Researcher: The target is a molybdopterin dinucleotide-binding domain-containing protein from Gemmatimonadaceae.

Target sequence: MSPLYKRPQSARPMRVAHFQATRLSDPERGPQVRINADEAKQRMLEDGELVIVEGPRRQQLATLLIDDTLKRGDVAVRDVAGVAPSEIVYILKPDLDAPPEVGRFV

Starting binder: HSLRERRRRRIIRRWRREFENLVEEKYPGFRFGKNIARFIFTNLERRYTRGKARRILHDLQFQIRNSEDPEEKELLREFYRRFREMIRELERL

In silico complex, binder last:
């Protein structure tokens, strides 16, 4: 309900263009988002970094991977609950050093 | 600087190894588990505060609740339990 991490006013929205859920038999599993290199650079995010996916109702942690097959503005999500294709999300950098008022009243 | 600070950092580094070993031994190739551990301990090794610790516990609980993957839930519950043990050890300094 309340965000765990504050979204910057400069945050740019992204559209969920692809959605995947892994199976127990898959060799690589877990919450993941993919965006192209330009989108990652704009957000000062690096490949393999832990990021926040903020959807309409909640925030979640996920691994970021860079995938240049994706168009600008698009994000592919894997194993991220509570988001659906074509929804708008924000990909944010988590910051545990944020002001106590924001982080402590979640 | 202080002796308490040095003991605190030693405890945190020991627990970092335990979390990393857990992922490697029981959840090999689970990149998300490694990324969570790295995020937690990089932040705590830089500077430990009770506020950060509480926030990390809340983040773990929230991620557990939201996950639909039994393996993710199992890993995060292990992280949560061990993180609480570490906090108790640190609070005794």
């Amino acid at each position: 309900m309340s965000p765990l991490y504050k979204r910057p006013q400069s945050a740019r929205p992204m559209r969920v263009a692809h959605f995947q859920a892994t199976r127990l038999s898959d060799p690589e599993r877990g919450p993941q988002v993919r965006i192209n290199a330009d989108e990652a650079k704009q957000r000062m995010l690096e490949d393999g970094e832990l990021v926040i996916v903020e959807g309409p109702r909640r925030q979640q942690l996920a691994t970021l991977l860079i995938d240049d097959t994706l168009k600008r503005g698009d994000v592919a999500v894997r194993d991220v609950a509570g988001v659906a294709p074509s929804e708008i999300v924000y990909i944010l950098k988590p910051d545990l050093d944020a002001p106590p008022e924001v982080g402590r009243f979640v | 600087h202080s002796l308490r600070e040095r003991r605190r950092r030693r405890i945190i580094r020991r627990w970092r190894r335990e979390f990393e070993n857990l992922v490697e031994e029981k959840y090999p190739g689970f990149r998300f588990g490694k990324n969570i551990a790295r995020f937690i301990f990089t932040n705590l090794e830089r500077r430990y505060t009770r506020g950060k610790a509480r926030r990390i516990l809340h983040d773990l609980q929230f991620q557990i609740r939201n996950s639909e993957d039994p393996e993710e839930k199992e890993l995060l519950r292990e992280f949560y339990r061990r993180f609480r043990e570490m906090i108790r050890e640190l609070e005794r300094l």

Modeller: All structures and binding effects here are computed predictions, so experiments might show something different.

Researcher: What does p.Phe32Tyr + p.Asp59Tyr do to the binder in the first trial?

Modeller: It ranks far lower than the starting design, our reference. In helix 2, Tyr32 keeps phenylalanine's contacts with target Pro31, Leu50, Leu61 and Ala62 and adds Gly30. In helix 3, Tyr59 lies against target Leu4 and Leu96 but lacks aspartate's hydrogen bond to Tyr5. Losing that bond could be costly, as could bringing a hydroxyl to a nonpolar patch.

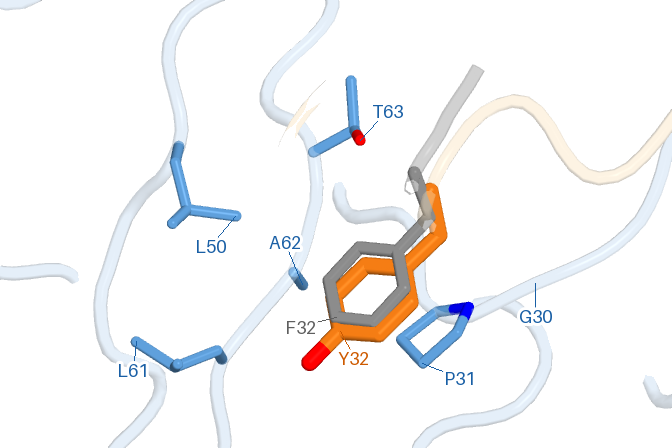
Binder p.Phe32Tyr, with the old side chain gray and the new one orange, beside target Pro31, Leu50, Leu61 and Ala62 in blue. Throughout, dashed lines are the polar contacts of just the one model drawn; a bond that most other predictions lack is treated as absent in the text.

Researcher: How about p.Phe32Trp + p.Phe39Val + p.Asp59Ala + p.Glu71Gln?

Modeller: This is predicted to weaken binding greatly, and the complex cannot be placed reliably. In the reference, binder Phe39 covers target Leu50, Pro94 and Leu96, while binder Glu71 forms a salt bridge with target Arg29. Shrinking positions 39 and 59, enlarging 32 and neutralizing 71 disturbs too much to single out a cause.

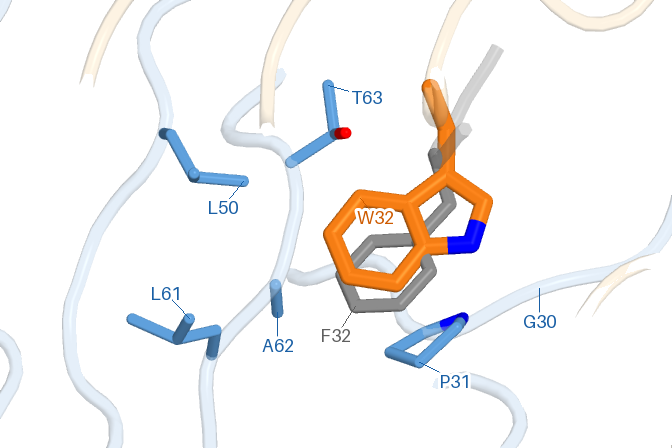
Binder p.Phe32Trp with target Pro31, Leu50, Leu61 and Ala62.

Researcher: What happens with p.Arg54Val alone?

Modeller: It ranks far lower. Neither residue at this helix 3 position contacts the target consistently. Elsewhere, binder Phe30 leaves target Arg29 and Gly30, and binder Arg55 trades contact with target Tyr5 for a hydrogen bond to the Leu96 backbone. Valine suits helices poorly, so the effect may be indirect.

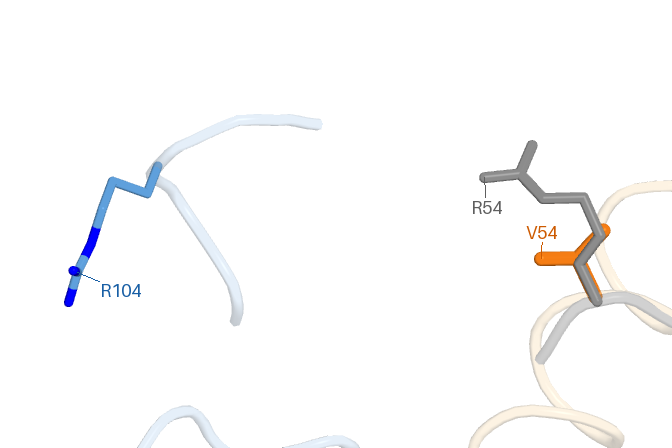
Binder p.Arg54Val, shown with target Arg104.

Researcher: And p.Gly29Ile + p.Asn35His + p.Glu71Gln + p.Glu72His?

Modeller: Predicted binding weakens sharply, with no dependable arrangement to inspect. In the reference, Asn35 in binder helix 2 hydrogen-bonds to target Thr63 and the Gly48 backbone, while Glu71 and Glu72 in helix 4 meet target Arg29 and Pro31. Those contacts may suffer, or the binder's loop may resist isoleucine at 29.

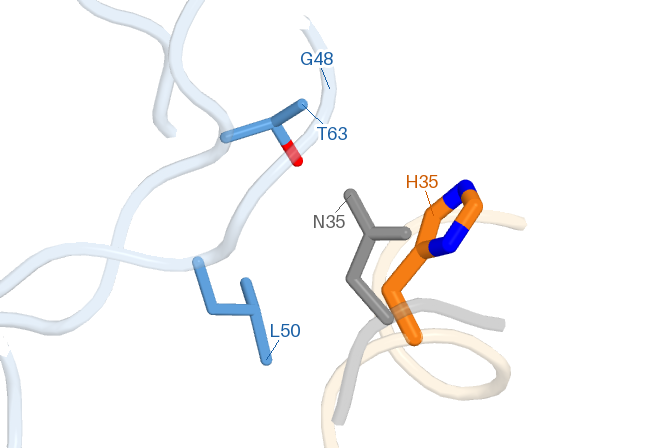
Binder p.Asn35His with target Gly48, Leu50 and Thr63.

Researcher: How does p.Glu71Pro fare?

Modeller: It ranks about the same and is not kept. The salt bridge to target Arg29 gives way to a proline contact with target Leu24. Either the new contact compensates, or the bridge contributes little, perhaps because binder Asp69 also pairs with that arginine.

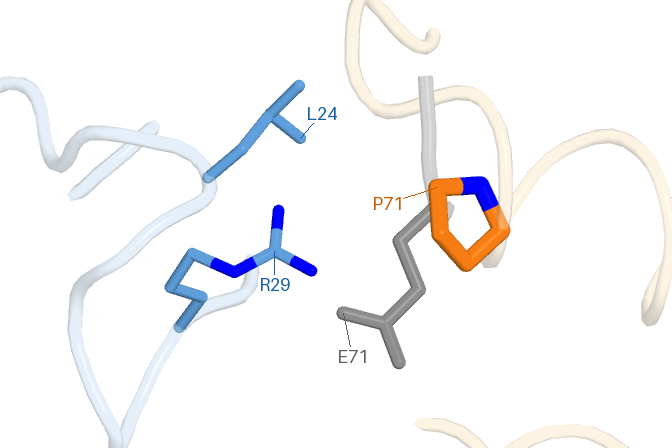
Binder p.Glu71Pro with target Leu24 and Arg29.

Researcher: What about p.Asn43Thr?

Modeller: That substitution is predicted to weaken binding greatly. Both side chains rest against target Leu96, so the contacts offer no explanation. Threonine branches close to the backbone and might sit less comfortably at this point in helix 2.

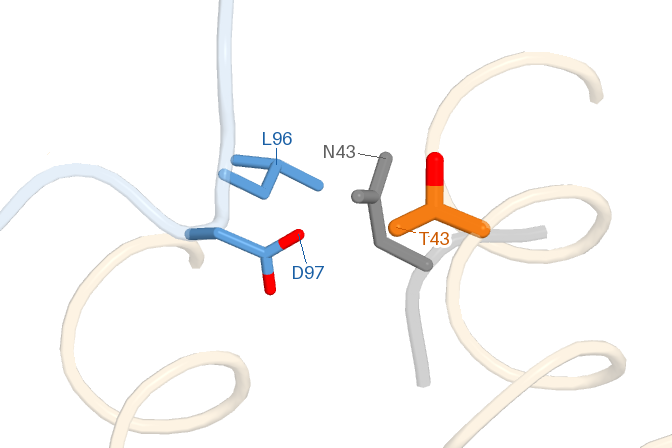
Binder p.Asn43Thr beside target Leu96 and Asp97.

Researcher: What does p.Arg54Lys give?

Modeller: The design ranks far lower, and its placement on the target is uncertain. Lysine keeps the positive charge and suits helices, so neither charge loss nor poor helix formation accounts for both substitutions at 54. Something particular to arginine seems to matter, though its contacts do not reveal what.

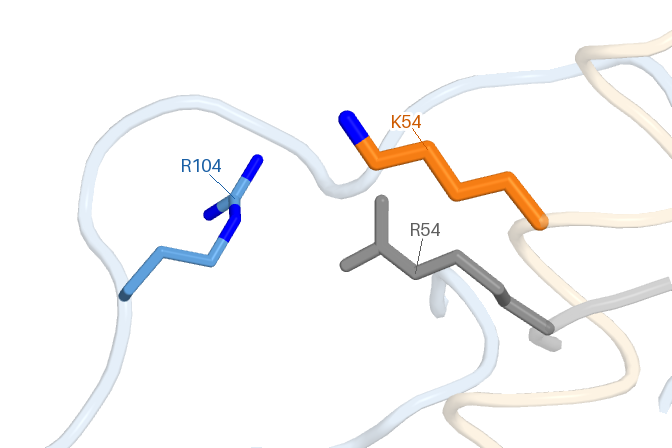
Binder p.Arg54Lys, shown with target Arg104.

Researcher: And the pair p.Lys52Arg + p.Asn66Val?

Modeller: It ranks higher and becomes the reference. Both positions are in helix 3. Arg52 keeps the salt bridge with target Asp97 and also leans on Leu96, while Val66 retains contact with target Arg58 and adds Met1. Binder Arg47 now pairs with target Asp97 too. Extra nonpolar contact and charge pairing plausibly help, but the substitutions' contributions cannot be separated.

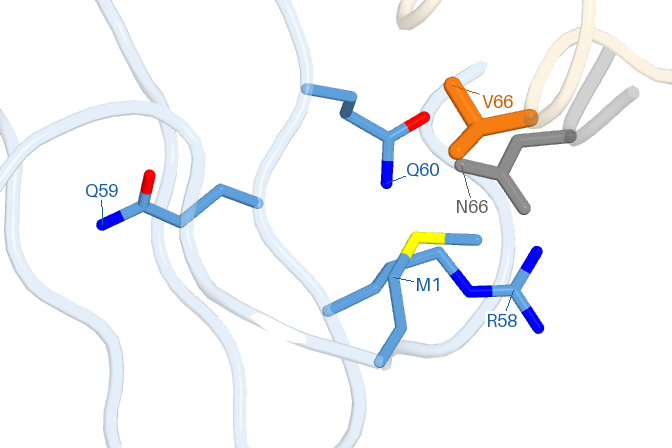
Binder p.Asn66Val with target Met1, Arg58, Gln59 and Gln60.

Researcher: From there, what does p.Arg31Ser + p.Phe39Val + p.Arg55His + p.Glu71Asp do?

Modeller: It is predicted to weaken binding substantially. Binder Ser31 replaces a salt bridge to target Glu28 with hydrogen bonds, binder His55 hydrogen-bonds to target Tyr5 and the Leu96 and Ala98 backbones instead of the Leu4 backbone, and binder Asp71 keeps its salt bridge. Binder Val39 still touches target Leu50 but no longer reaches Pro94 or Leu96. New hydrogen bonds, which compete with water, may not repay that lost hydrophobic cover.

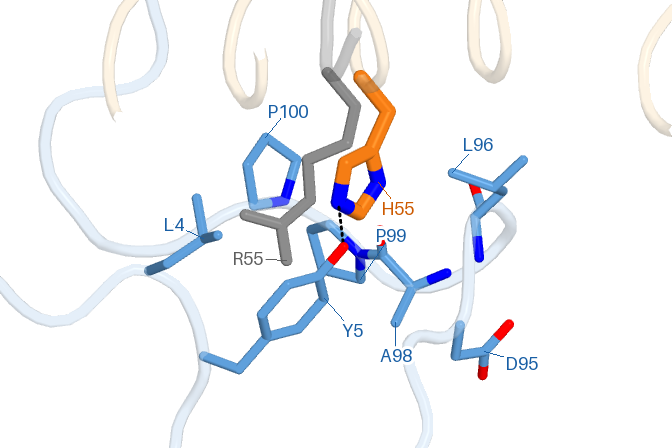
Binder p.Arg55His with target Leu4, Tyr5, Leu96, Ala98 and Pro100.

Researcher: How does p.Phe32Met + p.Arg38Ala compare?

Modeller: The pair ranks far lower than the reference. Met32 holds on to target Pro31, Leu50 and Leu61 but loses Ala62. Also in helix 2, Arg38 only grazes target Gly48, and alanine makes no lasting contact. Flexible methionine may fit less snugly, but these small differences hardly explain so large a drop.

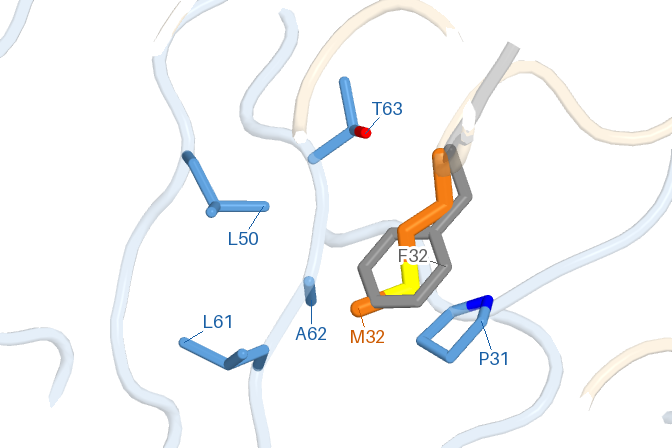
Binder p.Phe32Met with target Pro31, Leu50, Leu61 and Ala62.

Researcher: What about p.Phe32Ala + p.Asn35Ser + p.Arg52Glu + p.Arg55Tyr?

Modeller: Binding is predicted to be much weaker. No trustworthy complex emerges, so any reason is inferred from the reference. Ala32 would leave the patch around target Leu61 largely uncovered, and binder Glu52 would put a negative charge beside target Asp97. Binder Tyr55 might also lose arginine's hydrogen bond to the target Leu4 backbone.

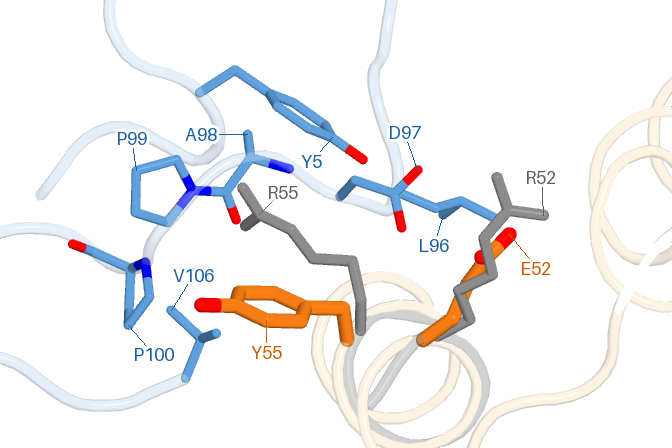
Binder p.Arg52Glu + p.Arg55Tyr laid onto the reference pose, with target Tyr5, Leu96, Asp97 and Pro100.

Researcher: And p.Arg54Val + p.Arg55Val?

Modeller: This trial ranks far lower, with the new contacts unresolved. Valine could not offer the side-chain hydrogen bonding of binder Arg55 and probably lacks its reach to target Tyr5 and Leu96. However, p.Arg54Val alone already ranks far lower in the starting design, so the cost at 55 is unknown.

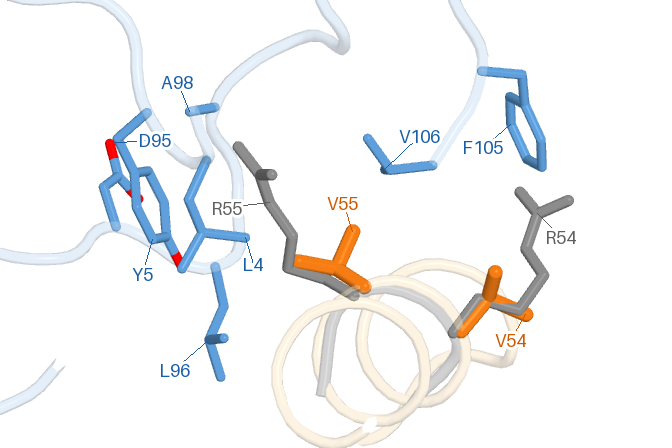
Binder p.Arg54Val + p.Arg55Val laid onto the reference pose, with target Leu4, Tyr5, Leu96 and Val106.

Researcher: What comes of p.Gly29Gln?

Modeller: It is predicted to strengthen binding and is carried into the reference. The glycine, in the loop before helix 2, only brushes target Pro27 and Glu28. With glutamine, the binder's backbone hydrogen-bonds to the backbone of target Arg29. Because the side chain does not make this bond, it may help by steadying the loop in a suitable shape.

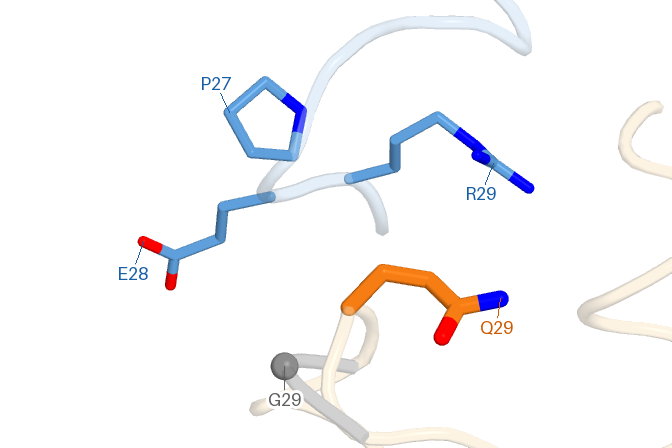
Binder p.Gly29Gln with target Pro27, Glu28 and Arg29.

Researcher: How does p.Gln29Phe + p.Arg52Phe + p.Gln63Met + p.Asp69Glu fare?

Modeller: It ranks far lower, and the binder finds no convincing position. Phe52 cannot form the salt bridge to target Asp97, and the Met63 side chain cannot reproduce glutamine's hydrogen bond to the target Leu61 backbone. The loop substitutions at 29 and 69 both alter partners of target Arg29. Any of these could contribute.

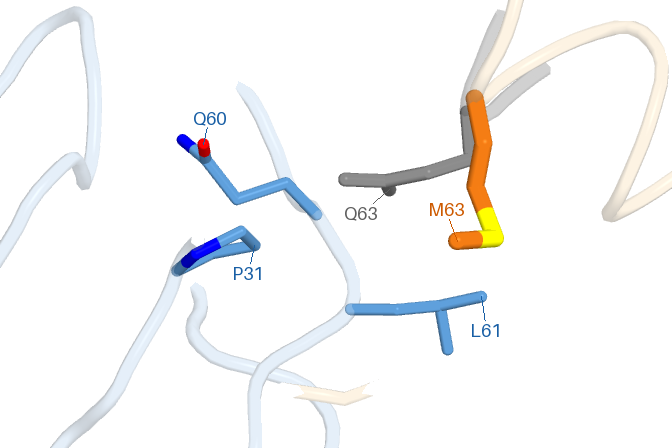
Binder p.Gln63Met laid onto the reference pose, with target Pro31, Gln60 and Leu61.

Researcher: What does p.Ile36Leu + p.Phe39Ser do?

Modeller: Predicted binding weakens greatly, and the binder shifts. In helix 2, position 36 moves from target Leu50 to Pro31, Leu61 and Ala62. Binder Ser39 hydrogen-bonds to target Thr63 and the Gly48 backbone and still meets Leu50, but gives up Pro94 and Leu96. The backbone bond from binder Gln29 also disappears. This again suggests that a large hydrophobic residue at 39 helps seat the helix.

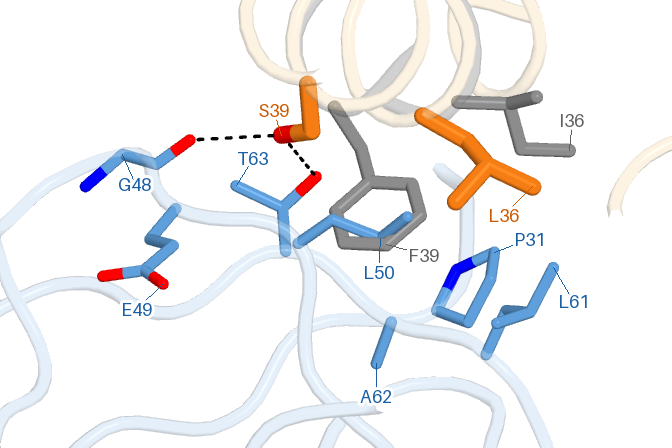
Binder p.Ile36Leu + p.Phe39Ser, with the old binder laid onto the new pose, near target Pro31, Gly48, Leu50, Leu61 and Thr63.

Researcher: And p.Phe30Met + p.Phe32Leu + p.Asn35Thr + p.Phe62His?

Modeller: This set ranks higher and becomes the reference. Met30 only skims target Arg29, where phenylalanine lies against Arg29 and Gly30. Binder Leu32 keeps target Pro31, Leu61 and Ala62 but releases Leu50. Binder Thr35 picks up that leucine and preserves the hydrogen bond to target Thr63, though not to Gly48.

In helix 3, His62 stays against target Met1 and Leu4, and its polar ring allows a hydrogen bond to the Gln59 backbone. Binder Arg31 gains a backbone-to-backbone bond with target Arg29 and a contact with Thr63. The benefit may come from adding hydrogen bonds while keeping the hydrophobic patch covered, though no single substitution can take the credit.

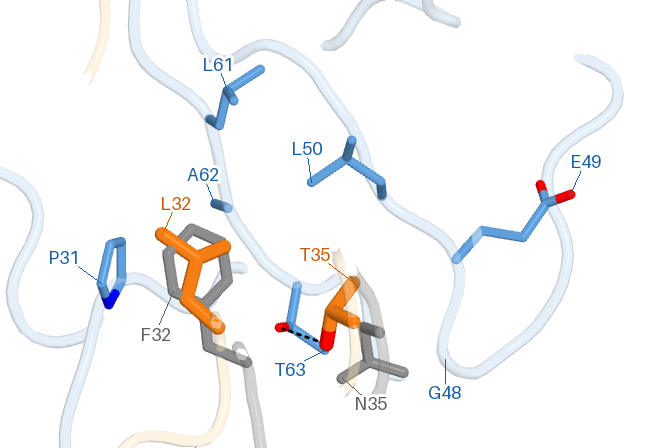
Binder p.Phe32Leu + p.Asn35Thr with target Pro31, Leu50, Leu61, Ala62 and Thr63.

Researcher: Which design is best overall?

Modeller: That reference, which ranks far higher than the start and has a confidently predicted interface. It carries p.Gly29Gln + p.Phe30Met + p.Phe32Leu + p.Asn35Thr + p.Lys52Arg + p.Phe62His + p.Asn66Val.

Final binder: HSLRERRRRRIIRRWRREFENLVEEKYPQMRLGKTIARFIFTNLERRYTRGRARRILHDLQHQIRVSEDPEEKELLREFYRRFREMIRELERL

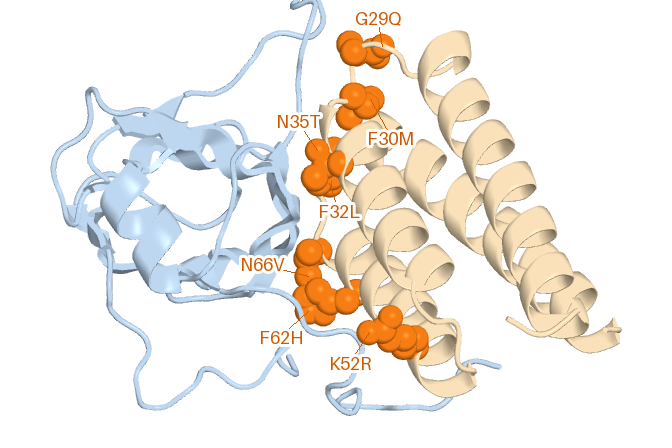
The whole final complex, with the target pale blue, the binder pale orange and side chains that differ from the start as orange spheres.

Researcher: So what does this target want from a binder?

Modeller: The predictions favor hydrophobic cover over target Pro31, Leu50, Leu61, Pro94 and Leu96, supplied by binder Leu32, Ile36, Phe39 and Ile56, with binder Val66 against target Met1.

Around that core, they favor well-placed hydrogen bonds: binder Thr35 to target Thr63, binder Asp59 to target Tyr5, and binder Arg55, His62 and Gln63 to the target backbone. Binder Gln29 and Arg31 pair their backbones with that of target Arg29, and p.Gly29Gln is the only gain traced to a single substitution. Charges are complementary, with binder Arg47 and Arg52 facing target Asp97, binder Arg31 facing target Glu28, and binder Glu68 and Asp69 facing target Arg58 and Arg29. Binder position 71 tolerates proline in place of its acid.

The predictions disfavor valine or lysine at binder position 54 and threonine at 43, each tested alone and none explained by direct contacts. More tentatively, since these occur only in combinations, they disfavor shrinking binder Phe39, replacing Arg55 or Asp59, removing the positive charge at 52, and putting tyrosine, tryptophan, methionine or alanine at 32.